# Interface mutations in a minibinder designed against arsenite methyltransferase

Target, arsenite methyltransferase from Aspergillaceae (possibly a single domain): MIVIHGETILDLGSGSGIDVLLAARKVGVNVQAIGVDMTKSMIELAEKNTQKAGVSNAKFIEATINSVPLPDSSVDCIISNCVVNLVPATDKPAVFKEIARLLKPGGRVAISDILARKPLPDHITKNTALYVGCVAGASEIARYEEYLEQAGFEGVLVVDTKSDLNLYKQSSYLSQSSCCGSWGSSSFRIYAIKA

Starting binder, 85 residues: GHNEVARAYLKMPVAFYRHEDETAGLPPAEQRRRLAAKLEELFQPALRVVRRERRRGRLSAAEFRRGIALAEKYKRALQKNIDAI

Predicted starting complex, target first:
Amino acid sequence: MIVIHGETILDLGSGSGIDVLLAARKVGVNVQAIGVDMTKSMIELAEKNTQKAGVSNAKFIEATINSVPLPDSSVDCIISNCVVNLVPATDKPAVFKEIARLLKPGGRVAISDILARKPLPDHITKNTALYVGCVAGASEIARYEEYLEQAGFEGVLVVDTKSDLNLYKQSSYLSQSSCCGSWGSSSFRIYAIKA
Amino acid sequence: GHNEVARAYLKMPVAFYRHEDETAGLPPAEQRRRLAAKLEELFQPALRVVRRERRRGRLSAAEFRRGIALAEKYKRALQKNIDAI
């Protein structure tokens, strides 16, 4: 997590609020950590978890990640974990434009997703079990780089986190992939700065 | 140019938090010491990238000053995160 003290943070697809609560503690009580989720029951769970944790500087908003009810240039940092892959490819550019709108100039985004080095084969993209695990909906790294560049970001940095793929490696789909091989899906973290 | 500088800044918190994870098993005082040393180790290369891009004519004077200020801001903010450990 790339949050720093004194910054307002927004988590896109915040779920139960765990990352927002961690961020709230790191940024300090004088700024807010904000979570956005489209699911009302997730917002309610996140608010309950916030009360239990005794955190005073976390806020949760029910919204879609392509239309967040916050002002232009209102946040310093945006994080997202395993959510952007769930957006259809035709709608992803709108999400990256919304991220750019929300960030202050010089603000940064950090996206963690399962991404592919090459286009995924049809037998992977049509596998429902892999889709639920965010594998079948994975975009190419180059597409995310393109979305960020088109939205006005600079300094795109892609880090292979070498996340544990043991669950996916034990399936025949992943074990047939020769050694991180020809189309290579892995967990990546992508960073960029709004110009 | 701008991309090289932006990547240099992003590497500071990225490498810092990786080191925080690597040292999470240590007593807090030892973790703080190691993170403070790591932060200093990360700050100078970021400054060197900004200065290099300025020397090569890839940054305006204003862009150079903003670049220096941003690296200093990241260092101060990460030091506060260390102090909170």

Binder helix 1 lay across a hydrophobic strand surface of the target (Leu157, Tyr191, Ala192, Ile193) and the neighbouring Glu154–Val156 loop, extending to target Ile2 and Lys26. Binder helix 3 met the target's N-terminal loop around Ile4 and His5. All structures and binding outcomes described here were computed, not measured. Each mutant was compared with its parent, the best design up to that point.

## 1. V14S and N81Y

Binder Val14 rested on target Tyr191, and binder Asn81 hydrogen-bonded to the backbone of target His5. With both mutated, predicted binding was much weaker, and the parent was kept. No reliable bound structure emerged. Lost hydrophobic contact or crowding by the new tyrosine could have been responsible.

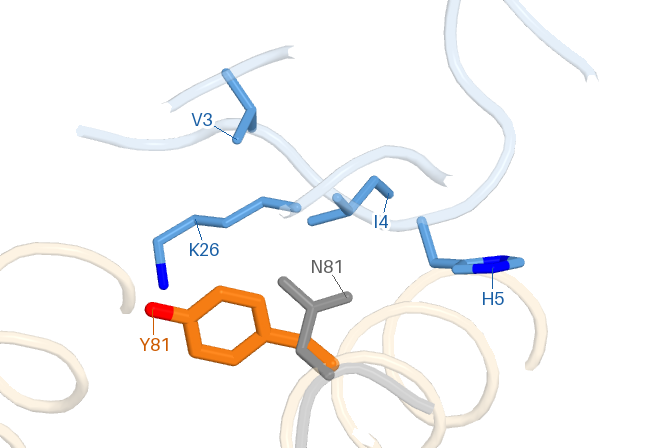
N81Y overlaid on the parent's pose near target Val3, Ile4, His5 and Lys26, with the old side chain gray, the new one orange and target residues blue. Only one of the repeated predictions is pictured each time, with dashes for its possible hydrogen bonds; the text counts only contacts that most of the models share.

## 2. N3V

Binder Asn3 formed a hydrogen bond with the backbone of target Gly155. Computed binding went down sharply with valine, which was discarded. The binder could not be placed with confidence. A branched, nonpolar side chain may have been a poor neighbour for the loop's polar backbone.

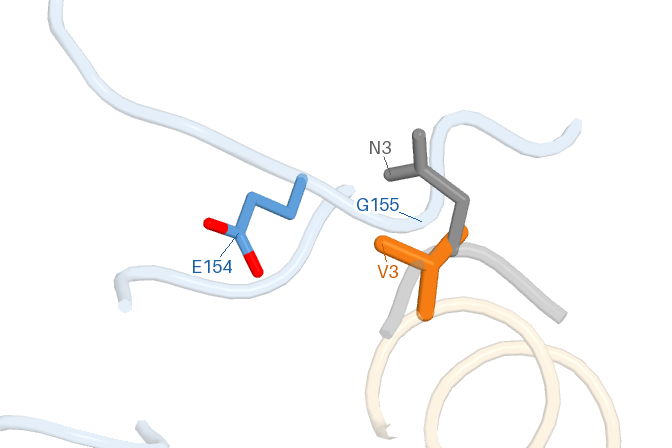
N3V beside target Glu154 and Gly155.

## 3. A6H and K73Q

Binder Ala6 sat against target Glu154 and Ile193, while binder Lys73 formed a salt bridge with target Glu7. The pair of mutations was predicted to impair binding severely and was dropped. The mutant's position on the target was uncertain. Histidine may have overfilled the alanine's space, although its effect was not separated from that of K73Q.

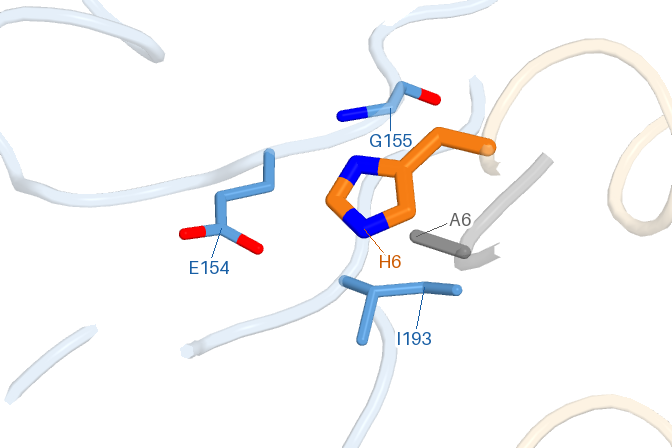
A6H among target Glu154, Gly155 and Ile193.

## 4. A6M and R7N

This mutant replaced binder Ala6, next to target Glu154 and Ile193, and binder Arg7, which lay along target Gly155 and Val156. Predicted binding was greatly reduced, so the parent stood. There was no dependable model of the complex; extra bulk at position 6 and lost reach at position 7 were both plausible causes.

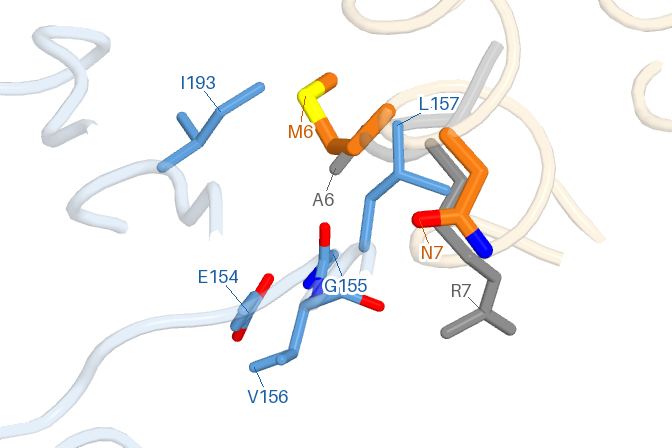
A6M and R7N near target Glu154–Leu157 and Ile193.

## 5. Y9V

Binder Tyr9 only grazed target Ile193. Valine made predicted binding much stronger, and this mutant became the parent. Val9 had no consistent target contact, and binder Leu10 lost its contact with target Leu157, so the contacts did not explain the gain. Removing a bulky ring may have helped the helix settle.

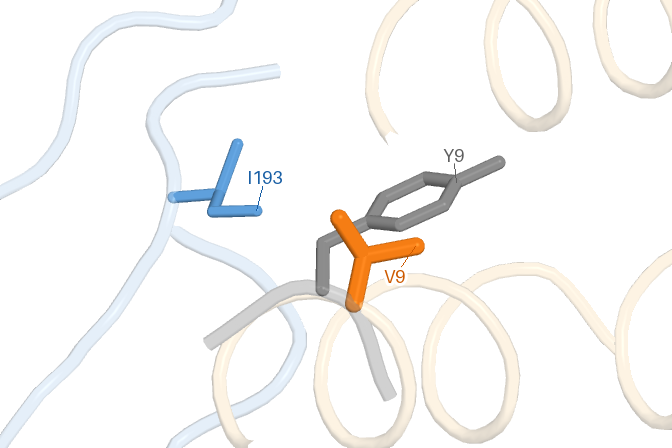
Y9V next to target Ile193.

## 6. P13I

Pro13, within binder helix 1, touched target Ile2. Computed binding went up substantially with isoleucine, which was carried forward. Ile13 still touched target Ile2. Binder Arg7 now hydrogen-bonded to the backbone of target Val156 and shifted its packing from that residue to Leu157, while binder Val9 reached target Ile193. Binder Lys73 lost its salt bridge, and binder Leu10 its contact with target Arg108. Because proline interrupts helical hydrogen bonding, its removal probably let a more regular helix fit the site.

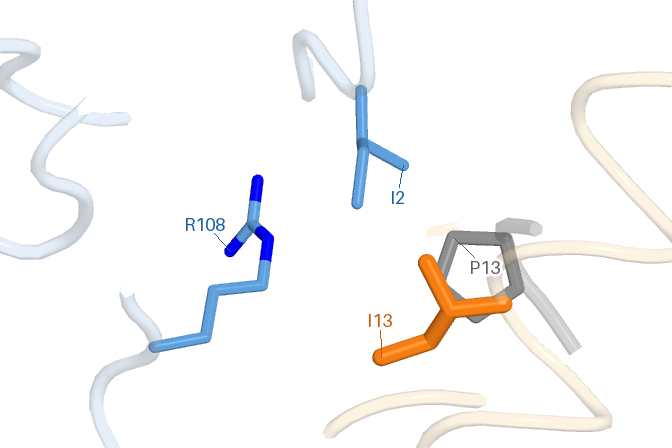
P13I with target Ile2 and Arg108.

## 7. L10R

Binder Leu10 nestled among target Leu157, Tyr191, Ala192 and Ile193. Arginine left predicted binding far weaker and was rejected. No trustworthy binding mode was obtained. The likely cause was the cost of burying a charge on this hydrophobic patch.

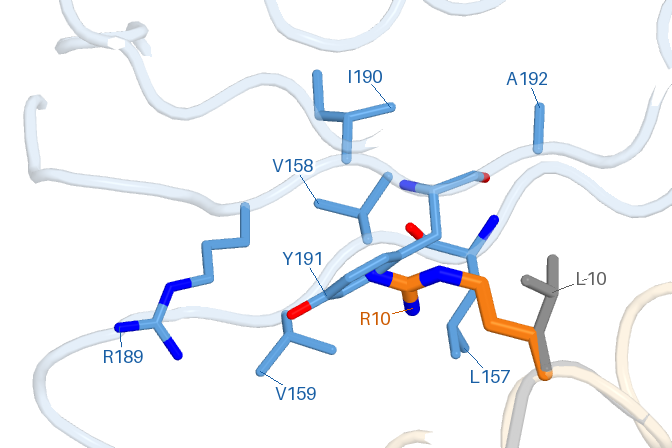
L10R overlaid on the parent's pose, with target residues including Leu157, Val159, Arg189, Tyr191 and Ala192.

## 8. N3S

Binder Asn3 still hydrogen-bonded to the backbone of target Gly155. With serine, predicted binding was essentially unchanged, and the parent was retained. Ser3 only brushed Gly155; binder His2 lost its hydrogen bond to target Glu154, and binder Arg7 its contact with Gly155. The asparagine's bond thus appeared dispensable, suggesting that valine's shape or nonpolarity had caused the earlier drop, albeit in a different parent.

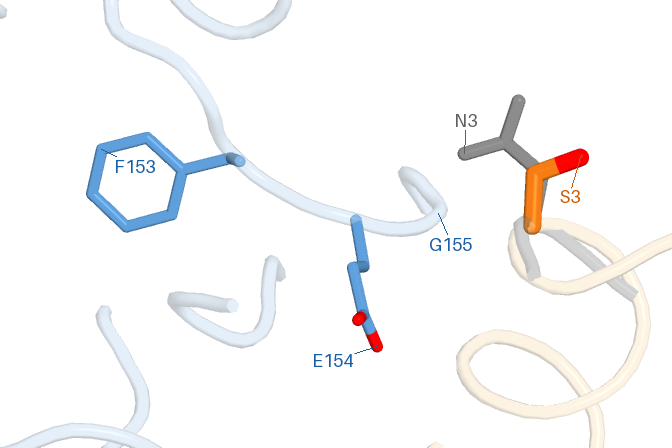
N3S beside target Phe153, Glu154 and Gly155.

## 9. L10I

Binder Leu10, on the target's hydrophobic strand surface, was exchanged for its isomer. Computed binding stayed about level, and leucine was kept. Ile10 likewise touched target Leu157, Tyr191, Ala192 and Ile193, suggesting that size and hydrophobicity mattered more than branching.

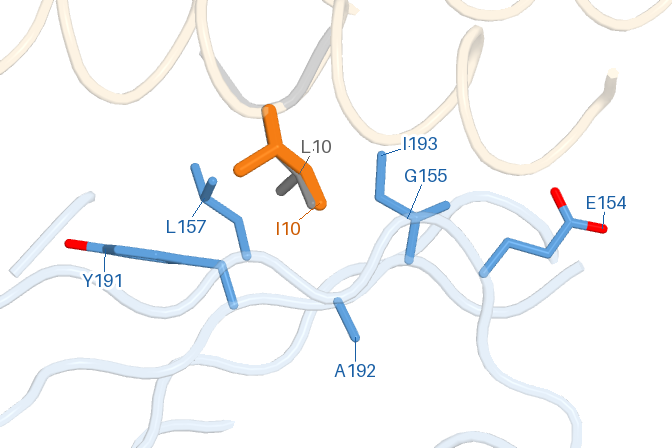
L10I against target Leu157, Tyr191, Ala192 and Ile193.

## 10. H2M and K80R

Binder His2 touched and hydrogen-bonded to target Glu154, whereas binder Lys80 scarcely reached target His5. Predicted binding was improved, and both mutations entered the parent. Met2 made little contact with Glu154, but Arg80 hydrogen-bonded to the His5 backbone. Binder Arg66 also gained a salt bridge with target Glu154, and binder Lys73 a hydrogen bond to the backbone of target Gly106. These polar contacts may have anchored helix 3, though neither mutation could be credited alone.

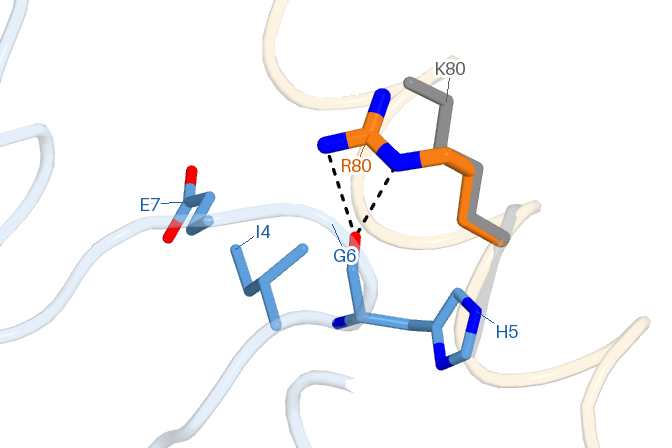
K80R along target Ile4, His5, Gly6 and Glu7.

## 11. L10I

In the new parent, binder Leu10 still contacted target Leu157, Tyr191, Ala192 and Ile193. Isoleucine again made no appreciable difference to predicted binding and was not adopted. It preserved those contacts, consistent with a patch that accepted either isomer.

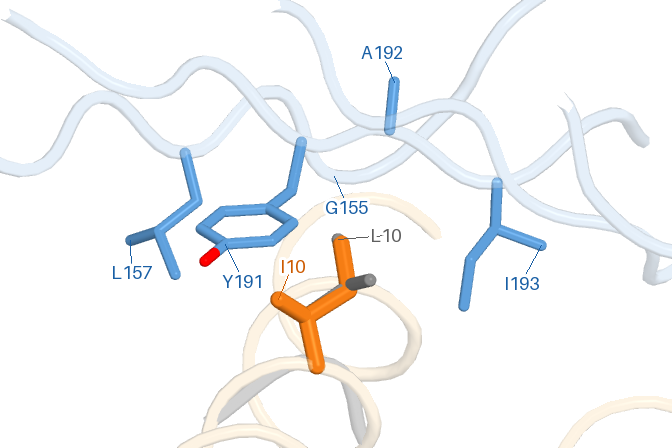
L10I among target Gly155, Leu157 and Tyr191–Ile193.

## 12. V14I and Y74W

Binder Val14 touched target Tyr191; binder Tyr74 lay against target Ile4 and Arg108 and hydrogen-bonded to the backbone of target Gly106. Computed binding went down steeply, and neither mutation was kept. Both new residues retained their packing partners, but Trp74 lacked the hydrogen bond. Binder Arg7 lost its hold on target Val156 and Leu157, and binder Val9 left target Ile193. The missing hydroxyl, or added bulk at either position displacing helix 1, could have explained the result.

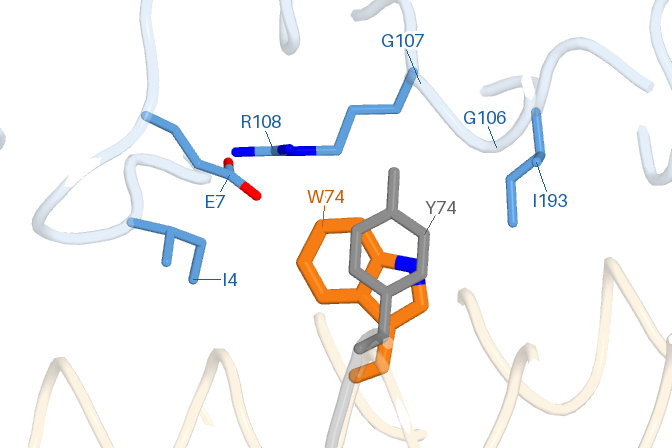
Y74W near target Ile4, Glu7, Gly106–Arg108 and Ile193.

## 13. A6E and L78Y

Binder Ala6 contacted target Glu154 and Ile193, and binder Leu78 leaned on target Ile4. The mutant's predicted binding was weaker, leaving the parent in place. Tyr78 stayed on Ile4. Glu6 kept the Ile193 contact and hydrogen-bonded to the backbone of target Gly155, but brought its negative charge close to Glu154. Binder Asn3 and Tyr17 lost their backbone hydrogen bonds to target Gly155 and Met1, respectively. Charge repulsion or crowding by either larger residue may have contributed.

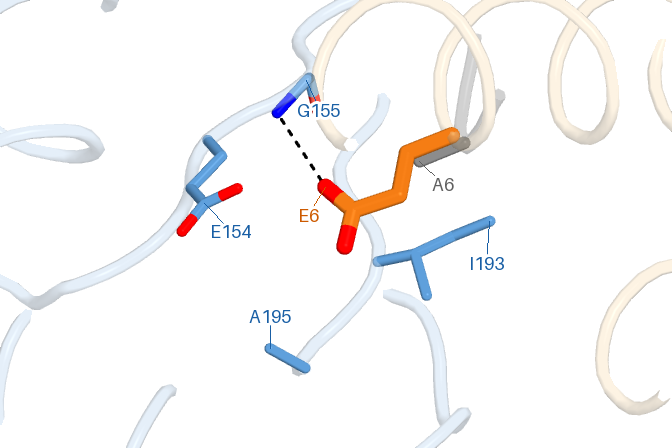
A6E with target Glu154, Gly155, Ile193 and Ala195.

## 14. I13V

Binder Ile13 lay against target Ile2. Shortening it left predicted binding about the same, and isoleucine remained. Val13 kept the contact, supporting the inference that the earlier gain here came mainly from removing proline.

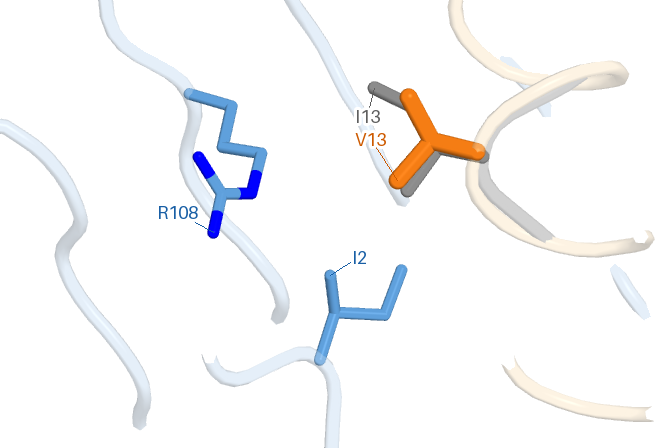
I13V beside target Ile2 and Arg108.

## 15. L78F and R80M

Binder Leu78 touched target Ile4, and binder Arg80 hydrogen-bonded to the backbone of target His5. Together the mutations were predicted to impair binding and were set aside. Phe78 still met Ile4, while Met80 rested on His5 without a hydrogen bond. Binder Ala84 and Arg7 lost contact with target His5 and Leu157, respectively, although binder Leu70 reached target Gly106. Either the lost bond or the aromatic bulk could have been at fault.

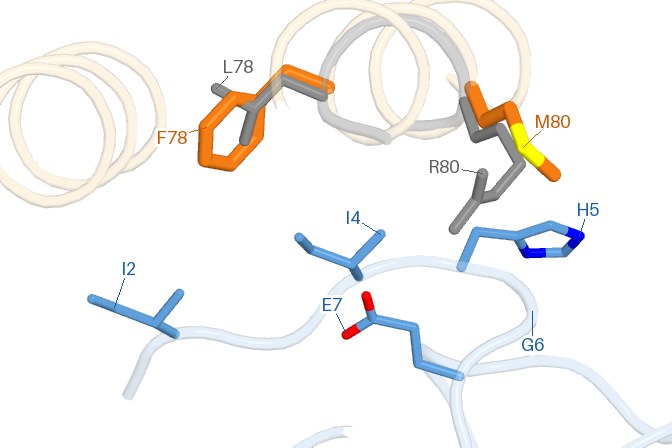
R80M and L78F near target Ile2 and Ile4–Glu7.

## 16. K11V

Binder Lys11 lay against target Leu157. Computed binding hardly moved with valine, and the parent was kept. Val11 made the same contact, which apparently needed only a hydrocarbon surface and no charge.

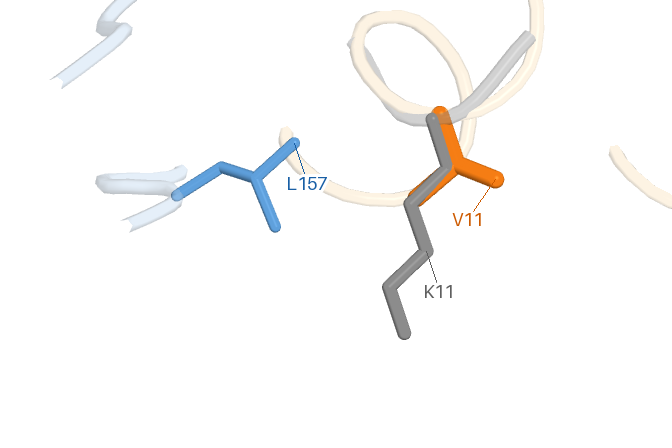
K11V next to target Leu157.

## 17. A6R

Binder Ala6, against target Glu154 and Ile193, was this time mutated alone. Predicted binding was reduced, and alanine was retained. Arg6 formed a salt bridge with Glu154 and touched target Ile193 and Ala195, but binder Arg66 lost its own bridge to Glu154, and binder Asn3 its hydrogen bond to target Gly155. Arginine seemingly traded one salt bridge for another while crowding a close approach, consistent with the other mutants that enlarged this residue.

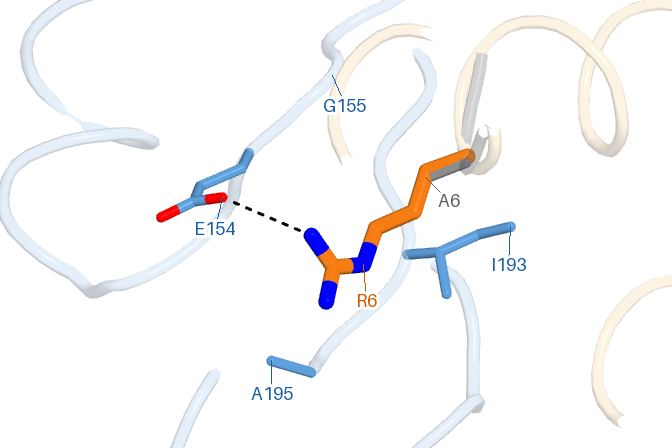
A6R among target Glu154, Gly155, Ile193 and Ala195.

## Final design and target preferences

The best design carried H2M, Y9V, P13I and K80R. Its interface was modelled with confidence, and its predicted binding was much stronger than that of the starting binder.

Final sequence: GMNEVARAVLKMIVAFYRHEDETAGLPPAEQRRRLAAKLEELFQPALRVVRRERRRGRLSAAEFRRGIALAEKYKRALQRNIDAI

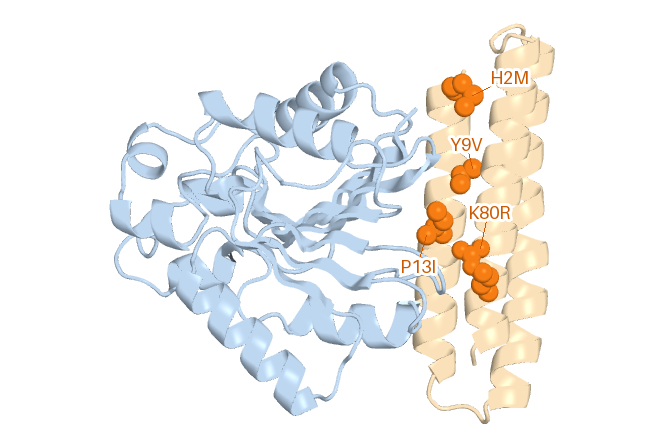
The final complex, with the target pale blue, the binder pale orange and side chains that differ from the start as orange spheres.

On binder helix 1, the predictions favoured leucine or isoleucine at position 10 to cover the target's hydrophobic strands, valine over tyrosine at 9, and isoleucine or valine at 13 against target Ile2. Beside the target's Glu154–Val156 loop, they favoured a small alanine at 6 and a polar asparagine or serine at 3. Position 11 accepted lysine or valine.

Evidence from paired mutations was less certain, but favoured keeping binder Arg7, Val14 and Leu78, along with Tyr74, Arg80 and Asn81, which hydrogen-bonded to the target backbone. The predictions argued against proline at binder position 13, a charge at 10, valine at 3, large residues at 6 and, tentatively, aromatic residues at 78.